# Designing a minibinder for a bacterial seryl-tRNA synthetase-like protein

Target, a bacterial seryl-tRNA synthetase-like protein (possibly a single domain): MENNDRMKWEIVEHLGTISESKNHWTREVNIVSWNGREPKLDIRSWDPTHERMDRGSGTFTNEEAKTLSRILNEYYGGANK

Starting binder: NFGDDIYRYASRAHRRLKRELIAKGLYTEEYENRLYVIALMAALARYLEIEGRKTGDKEMLKLAKESRKAIEKMMDEIEAEINQ

Backbone model:
Amino acid sequence: MENNDRMKWEIVEHLGTISESKNHWTREVNIVSWNGREPKLDIRSWDPTHERMDRGSGTFTNEEAKTLSRILNEYYGGANK
Amino acid sequence: NFGDDIYRYASRAHRRLKRELIAKGLYTEEYENRLYVIALMAALARYLEIEGRKTGDKEMLKLAKESRKAIEKMMDEIEAEINQ
Repeated sequence: MENNDRMKWEIVEHLGTISESKNHWTREVNIVSWNGREPKLDIRSWDPTHERMDRGSGTFTNEEAKTLSRILNEYYGGANK
Repeated sequence: NFGDDIYRYASRAHRRLKRELIAKGLYTEEYENRLYVIALMAALARYLEIEGRKTGDKEMLKLAKESRKAIEKMMDEIEAEINQ
């Protein structure tokens, strides 16, 4: 609760959703600016209103790893077509 | 070991690019973020290649190959900027 009051963030761009929990939290790939600094790639879970977030750590299932790879390939390299 | 070679190549080039940017006084937070993405995609590609070979998941192998191409392009872009 207190931690969010001391940190400011802005989701500059949403790149994709990796997975969704039964509580409707989404594990997402975004470009995020922290405290007005240069925006950077961010992977973490957010609540449905995007007001709360987790710490962004953890492991990925094989399905999540594949989805993350698709999102990154689309954004940074474009899929081979 | 082609999977290890791909990962090792990307990791080696990443360290070289960082050193060169620092030596030329060009290293910024933007470059740090770009190099972080390269490292992440390389590690993920290595994981998918190894796991794809173990499980027979051809989509994992395809994704890893696409990641290699993206990484090469991103590193080439940085190298071109260094040489301007």

All structures and effects described here are computed, not measured by experiment.

1. Does Val37Met/Glu59Arg tend to improve or spoil binding? Binder Val37, in helix 2, touches target Leu41 and Tyr76, while Glu59, in helix 3, forms salt bridges with target Lys66 and Arg70. It is predicted to do neither, so the starting design remains the parent. Met37 trades Leu41 for target Leu72, and Arg59 puts a positive charge near Lys66. Those salt bridges may be dispensable.

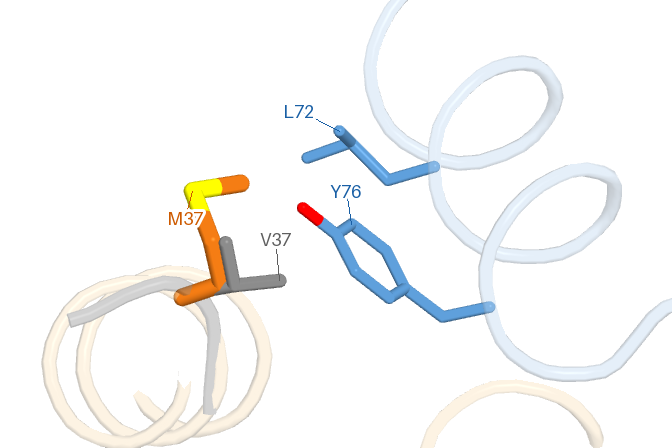
Val37Met beside target Leu72 and Tyr76, with the old binder overlaid on the new pose (old side chain gray, new orange, target residues blue). Dashes in these pictures mark polar contacts in a single prediction; a bond that most other predictions lack is treated as absent in the text.

2. Is Leu63Arg/Glu66Met a gain or a loss? In binder helix 3, Leu63 rests against target Lys66, Ser69 and Arg70, and Glu66 grazes target Asn73 and Asn80. Seemingly a wash in the prediction, so the parent stays. Arg63 keeps the Ser69 and Arg70 contacts despite Arg70's like charge, perhaps because its long stem substitutes for leucine.

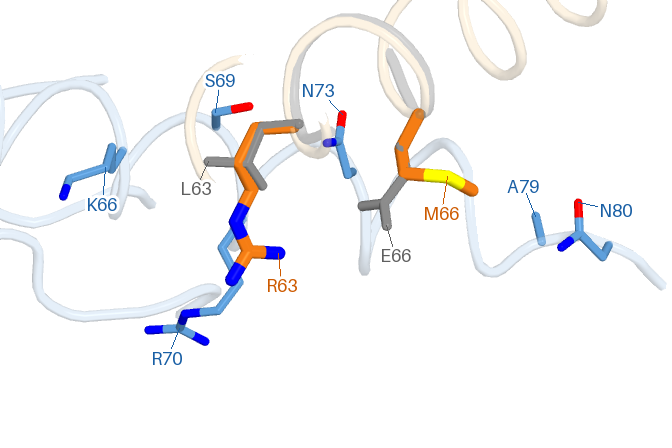
Leu63Arg/Glu66Met with target Lys66, Ser69, Arg70 and Asn73.

3. Is Glu29Phe/Ser67Pro better, worse or a tie? Binder Glu29, in helix 2, pairs with target Arg37, and Ser67, in helix 3, hydrogen-bonds to target Asn73. A predicted tie, and neither swap is kept. Phe29 finds no lasting partner, while Pro67 leans on Asn73. Binder Glu66 gains a hydrogen bond to Asn73, possibly compensating.

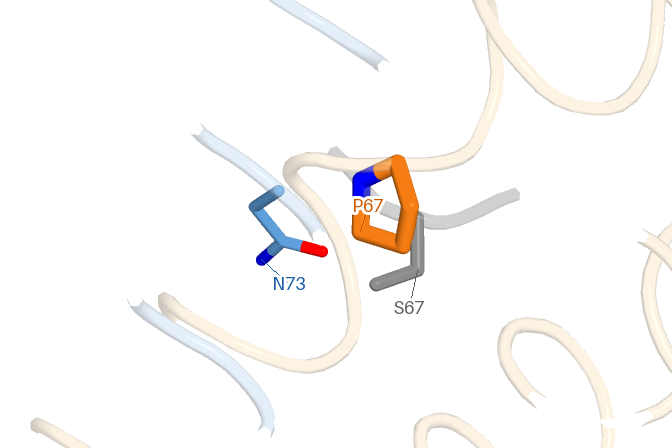
Ser67Pro at target Asn73, with the old binder overlaid on the new pose.

4. Does Leu48Ile/Glu59Ser leave affinity intact? Binder Leu48, in helix 2, touches target Ala65, and Glu59 pairs with target Lys66 and Arg70. Yes, predicted affinity is intact, and the parent stands. Ile48 contacts both Ala65 and Lys66, and Ser59 hydrogen-bonds to Lys66. Again, position 59 seems to manage without a negative charge.

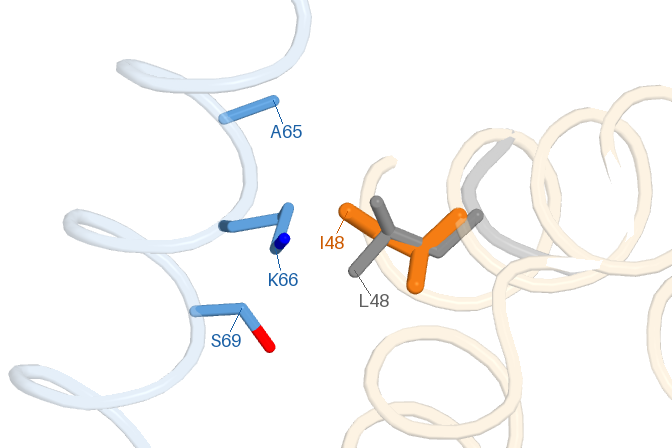
Leu48Ile with target Ala65, Lys66 and Ser69.

5. Does Tyr47Leu/Asp57Glu compromise binding relative to the parent? Binder Tyr47, in helix 2, hydrogen-bonds to target Asn62, and the loop residue Asp57 pairs with target Lys66. No, it is a predicted improvement and becomes the parent. Leu47 has no stable target contact. Glu57 keeps the salt bridge and also lies against Lys66, though near the like-charged target Glu63. Its extra reach may help, but neither swap is tested alone.

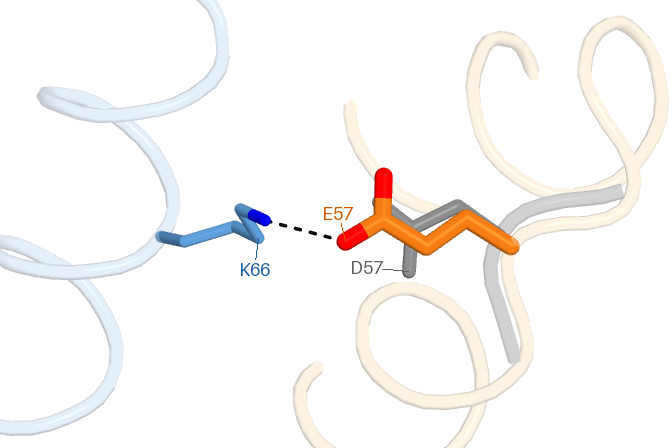
Asp57Glu beside target Lys66.

6. Does Leu40Met/Leu48Met tend to help or harm binding? These leucines of binder helix 2 touch target Leu72 and Ala65, respectively. It is predicted to harm it, and both swaps are dropped. Met40 adds target Leu41 and Ile43, and Met48 adds target Lys66. The wider contacts do not explain the decline, though flexible methionines may cost more to hold in place.

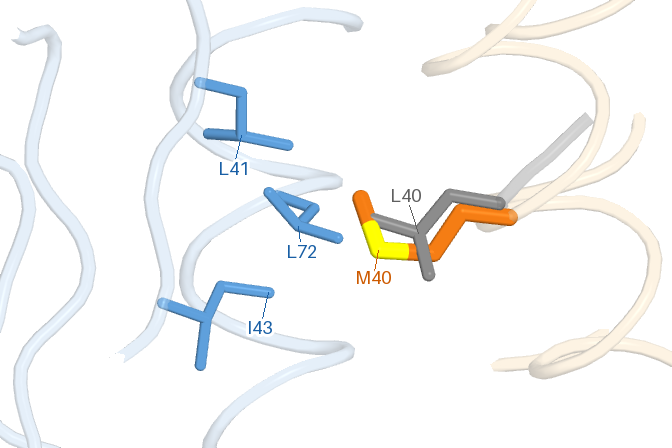
Leu40Met with target Leu41, Ile43 and Leu72.

7. Would Glu29Gln/Met41Leu be a gain or a loss? Binder Glu29 pairs with target Arg37, and Met41, in helix 2, spans target Leu72 and Tyr76. The model indicates a loss, so the parent stays. Gln29 gives up the salt bridge, and binder Leu41 no longer reaches Tyr76. Since design 3 tolerates losing that bridge, the missing Tyr76 contact is the likelier cause.

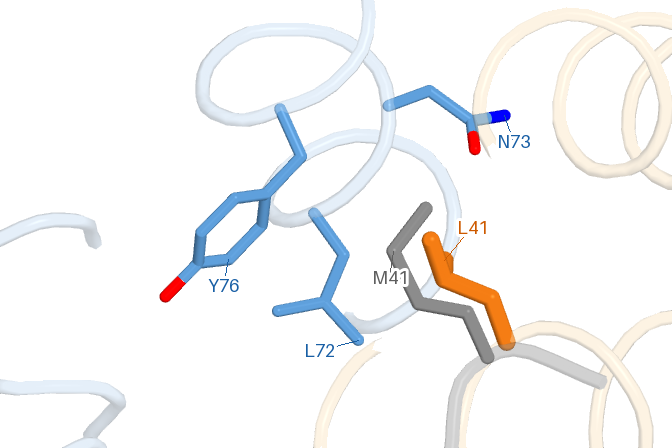
Met41Leu with target Leu72, Asn73 and Tyr76.

8. Does Glu30Tyr/Glu59Asp come out better, worse or tied? Binder Glu30, in helix 2, only brushes target Glu38, and in this parent Glu59 pairs with target Arg70. Much worse, by prediction, and it is discarded. Tyr30 remains marginal, while Asp59 switches to target Lys66 and binder Glu57 stops packing there. The two acids may compete for one lysine, though Tyr30 could also contribute.

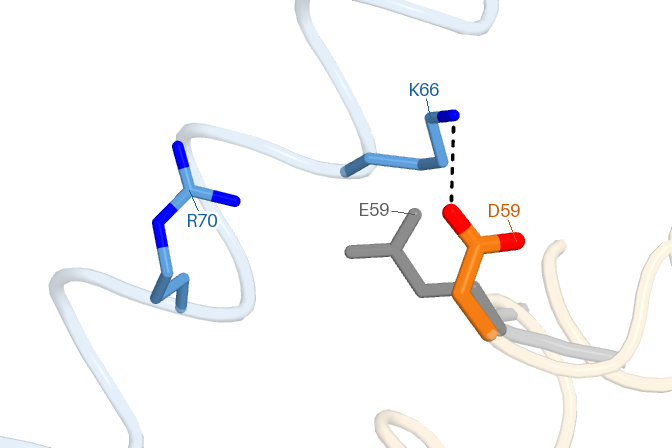
Glu59Asp with target Lys66 and Arg70.

9. Does affinity survive Val37Leu/Glu57Asp? Binder Val37 touches target Leu41 and Tyr76, and Glu57 both packs and pairs with target Lys66. No, predicted affinity drops sharply, and the parent is retained. Leu37 keeps the same partners, while Asp57 keeps only the salt bridge. This fits a preference for glutamate at 57, although branched leucine might also sit poorly at 37.

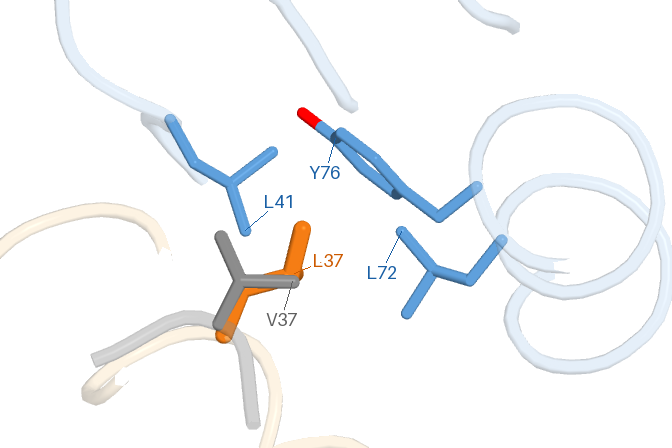
Val37Leu with target Leu41, Leu72 and Tyr76.

10. Does Glu30Asp/Leu44Met compromise binding? Binder Glu30 skims target Glu38, and Leu44, in helix 2, sits against target Ala65, Leu68 and Ser69. Yes, the model says it does, so neither swap is kept. Asp30 brings its negative charge close to Glu38, and Met44 loses Ser69. Repulsion, a looser fit or both could be responsible.

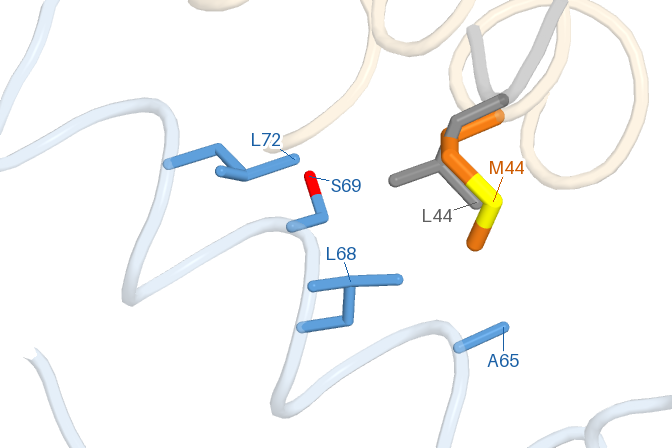
Leu44Met with target Ala65, Leu68, Ser69 and Leu72.

11. Does Asn33Trp/Ala70Met tend to improve or spoil binding? Binder Asn33, in helix 2, hydrogen-bonds to the backbone of target Pro39 and touches Lys40; Ala70, in helix 3, grazes target Tyr76 and Gly77. It is expected to spoil it badly, and the parent stays. Trp33 lies against target Lys40 and Leu41 without that bond, while Met70 meets target Asn73 and Gly77. Added bulk apparently suits at least one site poorly.

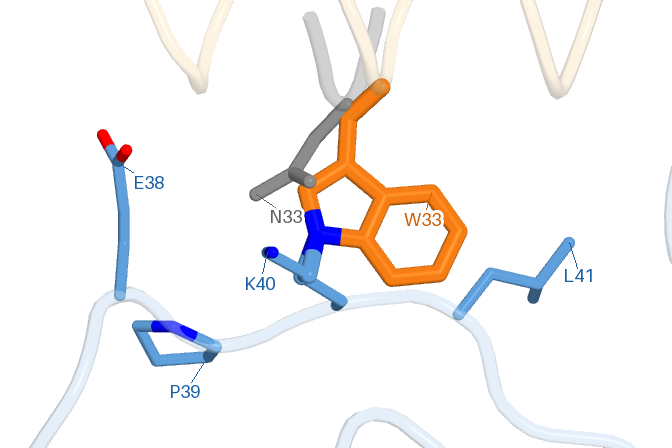
Asn33Trp with target Glu38, Pro39, Lys40 and Leu41.

12. Is Asn33Gln/Arg34Gln a gain or a loss? Binder Asn33 bonds to target Pro39, while neighboring Arg34 has no lasting target contact. Seemingly a loss in the model, so it is set aside. Gln34 also stays clear of the target. Gln33, like tryptophan, touches target Lys40 and Leu41 but misses the Pro39 bond, suggesting that the shorter asparagine fits better.

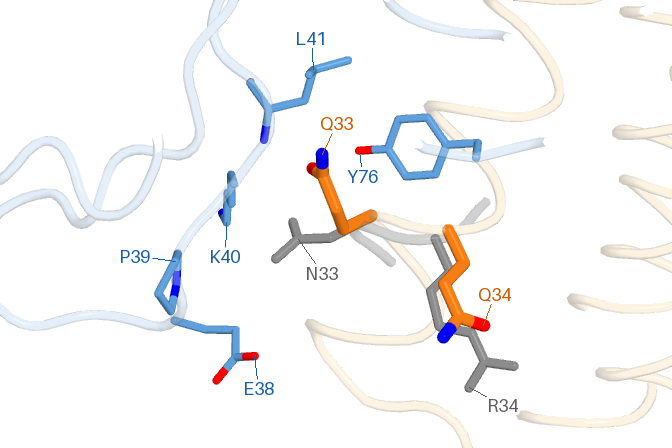
Asn33Gln/Arg34Gln with target Glu38, Pro39, Lys40, Leu41 and Tyr76.

13. Is Leu48Val/Met60Asn better, worse or level? Binder Leu48 touches target Ala65, and Met60, in helix 3, covers target Asn62 and Lys66. Worse, as predicted, and the parent holds. Val48 shifts from Ala65 to Lys66, and Asn60 keeps only Lys66. The smaller side chains probably cover this end of the target helix less well.

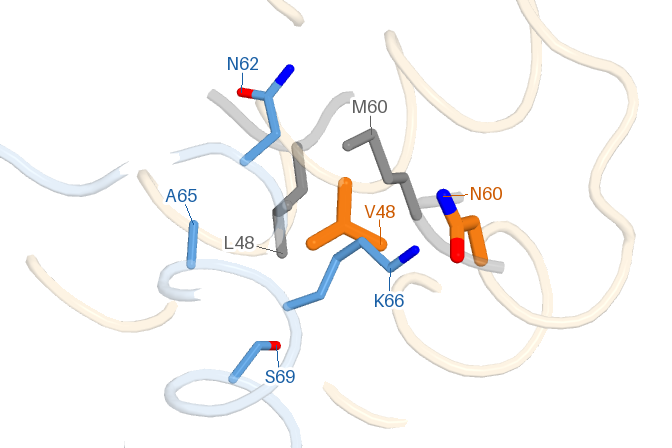
Leu48Val/Met60Asn with target Asn62, Ala65, Lys66 and Ser69.

14. Does Tyr31Lys/Ala70Asn leave affinity unchanged? Binder Tyr31, in helix 2, has no stable target contact, and Ala70 just brushes target Tyr76 and Gly77. No, predicted affinity rises greatly, making this the parent. Asn70 hydrogen-bonds to target Asn73, amide to amide plausibly being a good match, while Lys31 stays off the target. In binder helix 1, Ile6 and Tyr7 now meet target Phe60, and Tyr7 also reaches Ser57. That added packing may matter, and either swap could underlie it.

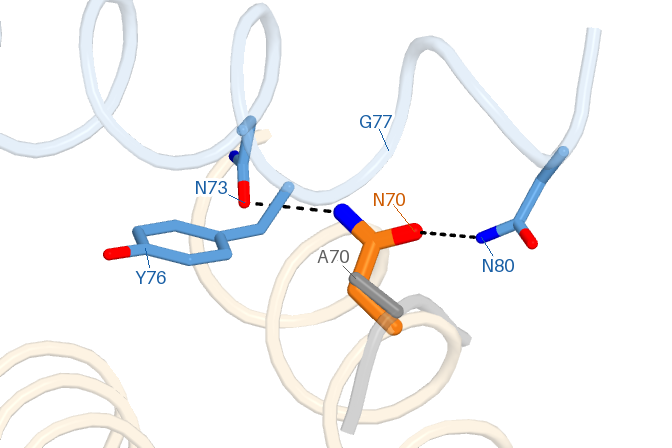
Ala70Asn with target Asn73, Tyr76, Gly77 and Asn80.

15. Does Asn1Thr/Met41Ile compromise binding? Asn1, at the binder's tip, grazes target Thr61 and Asn62, and Met41 spans target Leu72 and Tyr76. No, it is predicted to match the parent, which stays. Thr1 makes no lasting contact. Ile41 keeps both partners, unlike leucine in design 7, supporting the idea that reaching Tyr76 matters.

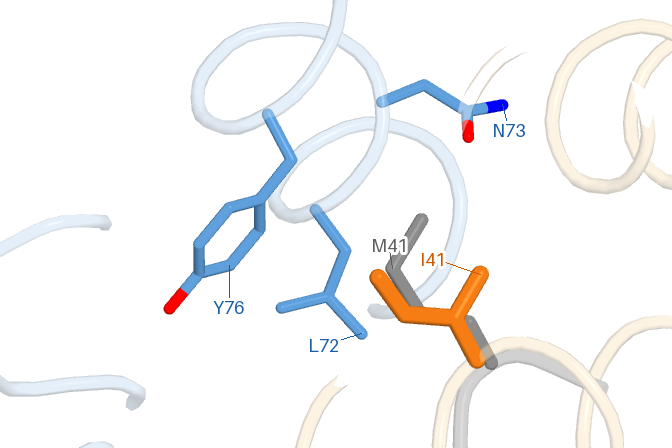
Met41Ile with target Leu72, Asn73 and Tyr76.

16. Does Ser67Ala/Glu72Asp tend to help or harm binding? In binder helix 3, Ser67 hydrogen-bonds to target Asn73, while Glu72 has no steady partner. The prediction suggests neither, and the parent stands. Asp72 stays off the target, and Ala67 bonds to Asn73 through backbone, so the serine hydroxyl appears optional.

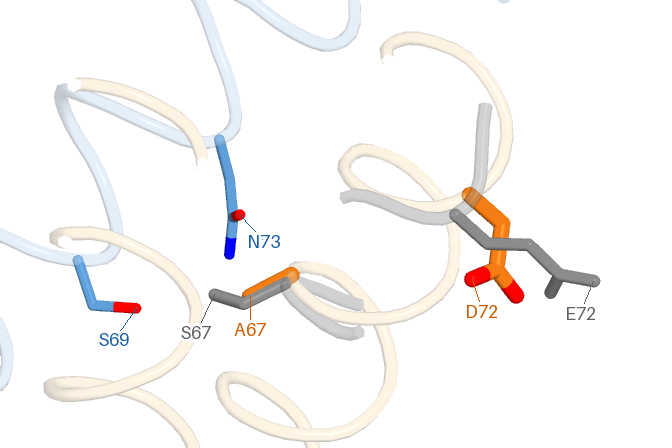
Ser67Ala/Glu72Asp with target Ser69 and Asn73.

The best binder is design 14, which carries Tyr31Lys/Tyr47Leu/Asp57Glu/Ala70Asn and is predicted to bind far better than the start, with a confidently modelled interface.

Final binder: NFGDDIYRYASRAHRRLKRELIAKGLYTEEKENRLYVIALMAALARLLEIEGRKTGEKEMLKLAKESRKNIEKMMDEIEAEINQ

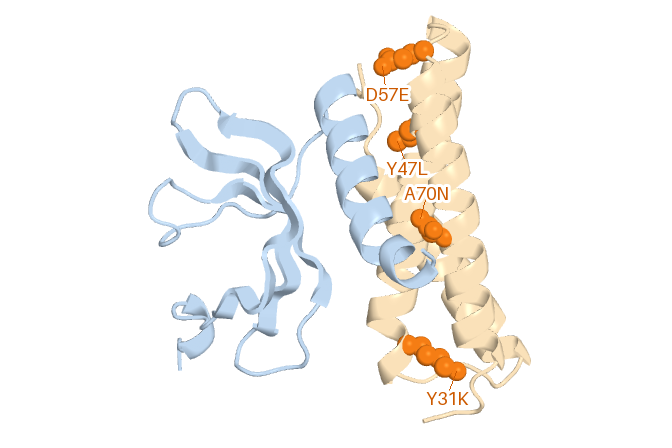
The final complex, with the target pale blue, the binder pale orange and side chains that differ from the start as orange spheres.

Because swaps come in pairs, preferences at single positions are inferences. The predictions favor a well-fitted hydrophobic face along the target's helix: binder Val37 and methionine or isoleucine at 41 against Tyr76, Leu44 against Ala65, Leu68 and Ser69, leucine or isoleucine at 48 against Ala65, and Met60 over Asn62 and Lys66. In the best design, binder Phe2, Ile6 and Tyr7 also gather on target Phe60.

Around this face, they favor binder Glu57 for target Lys66, Asn70 for target Asn73, and a compact Asn33 beside target Lys40. Binder positions 29, 63 and 67 appear more forgiving, as does 59, where arginine and serine are tolerated but aspartate is suspect. The predictions argue against larger residues at 33, shortening Glu57 or Met60, losing contact with target Tyr76, and replacing interface leucines with methionine, even when it touches more of the target.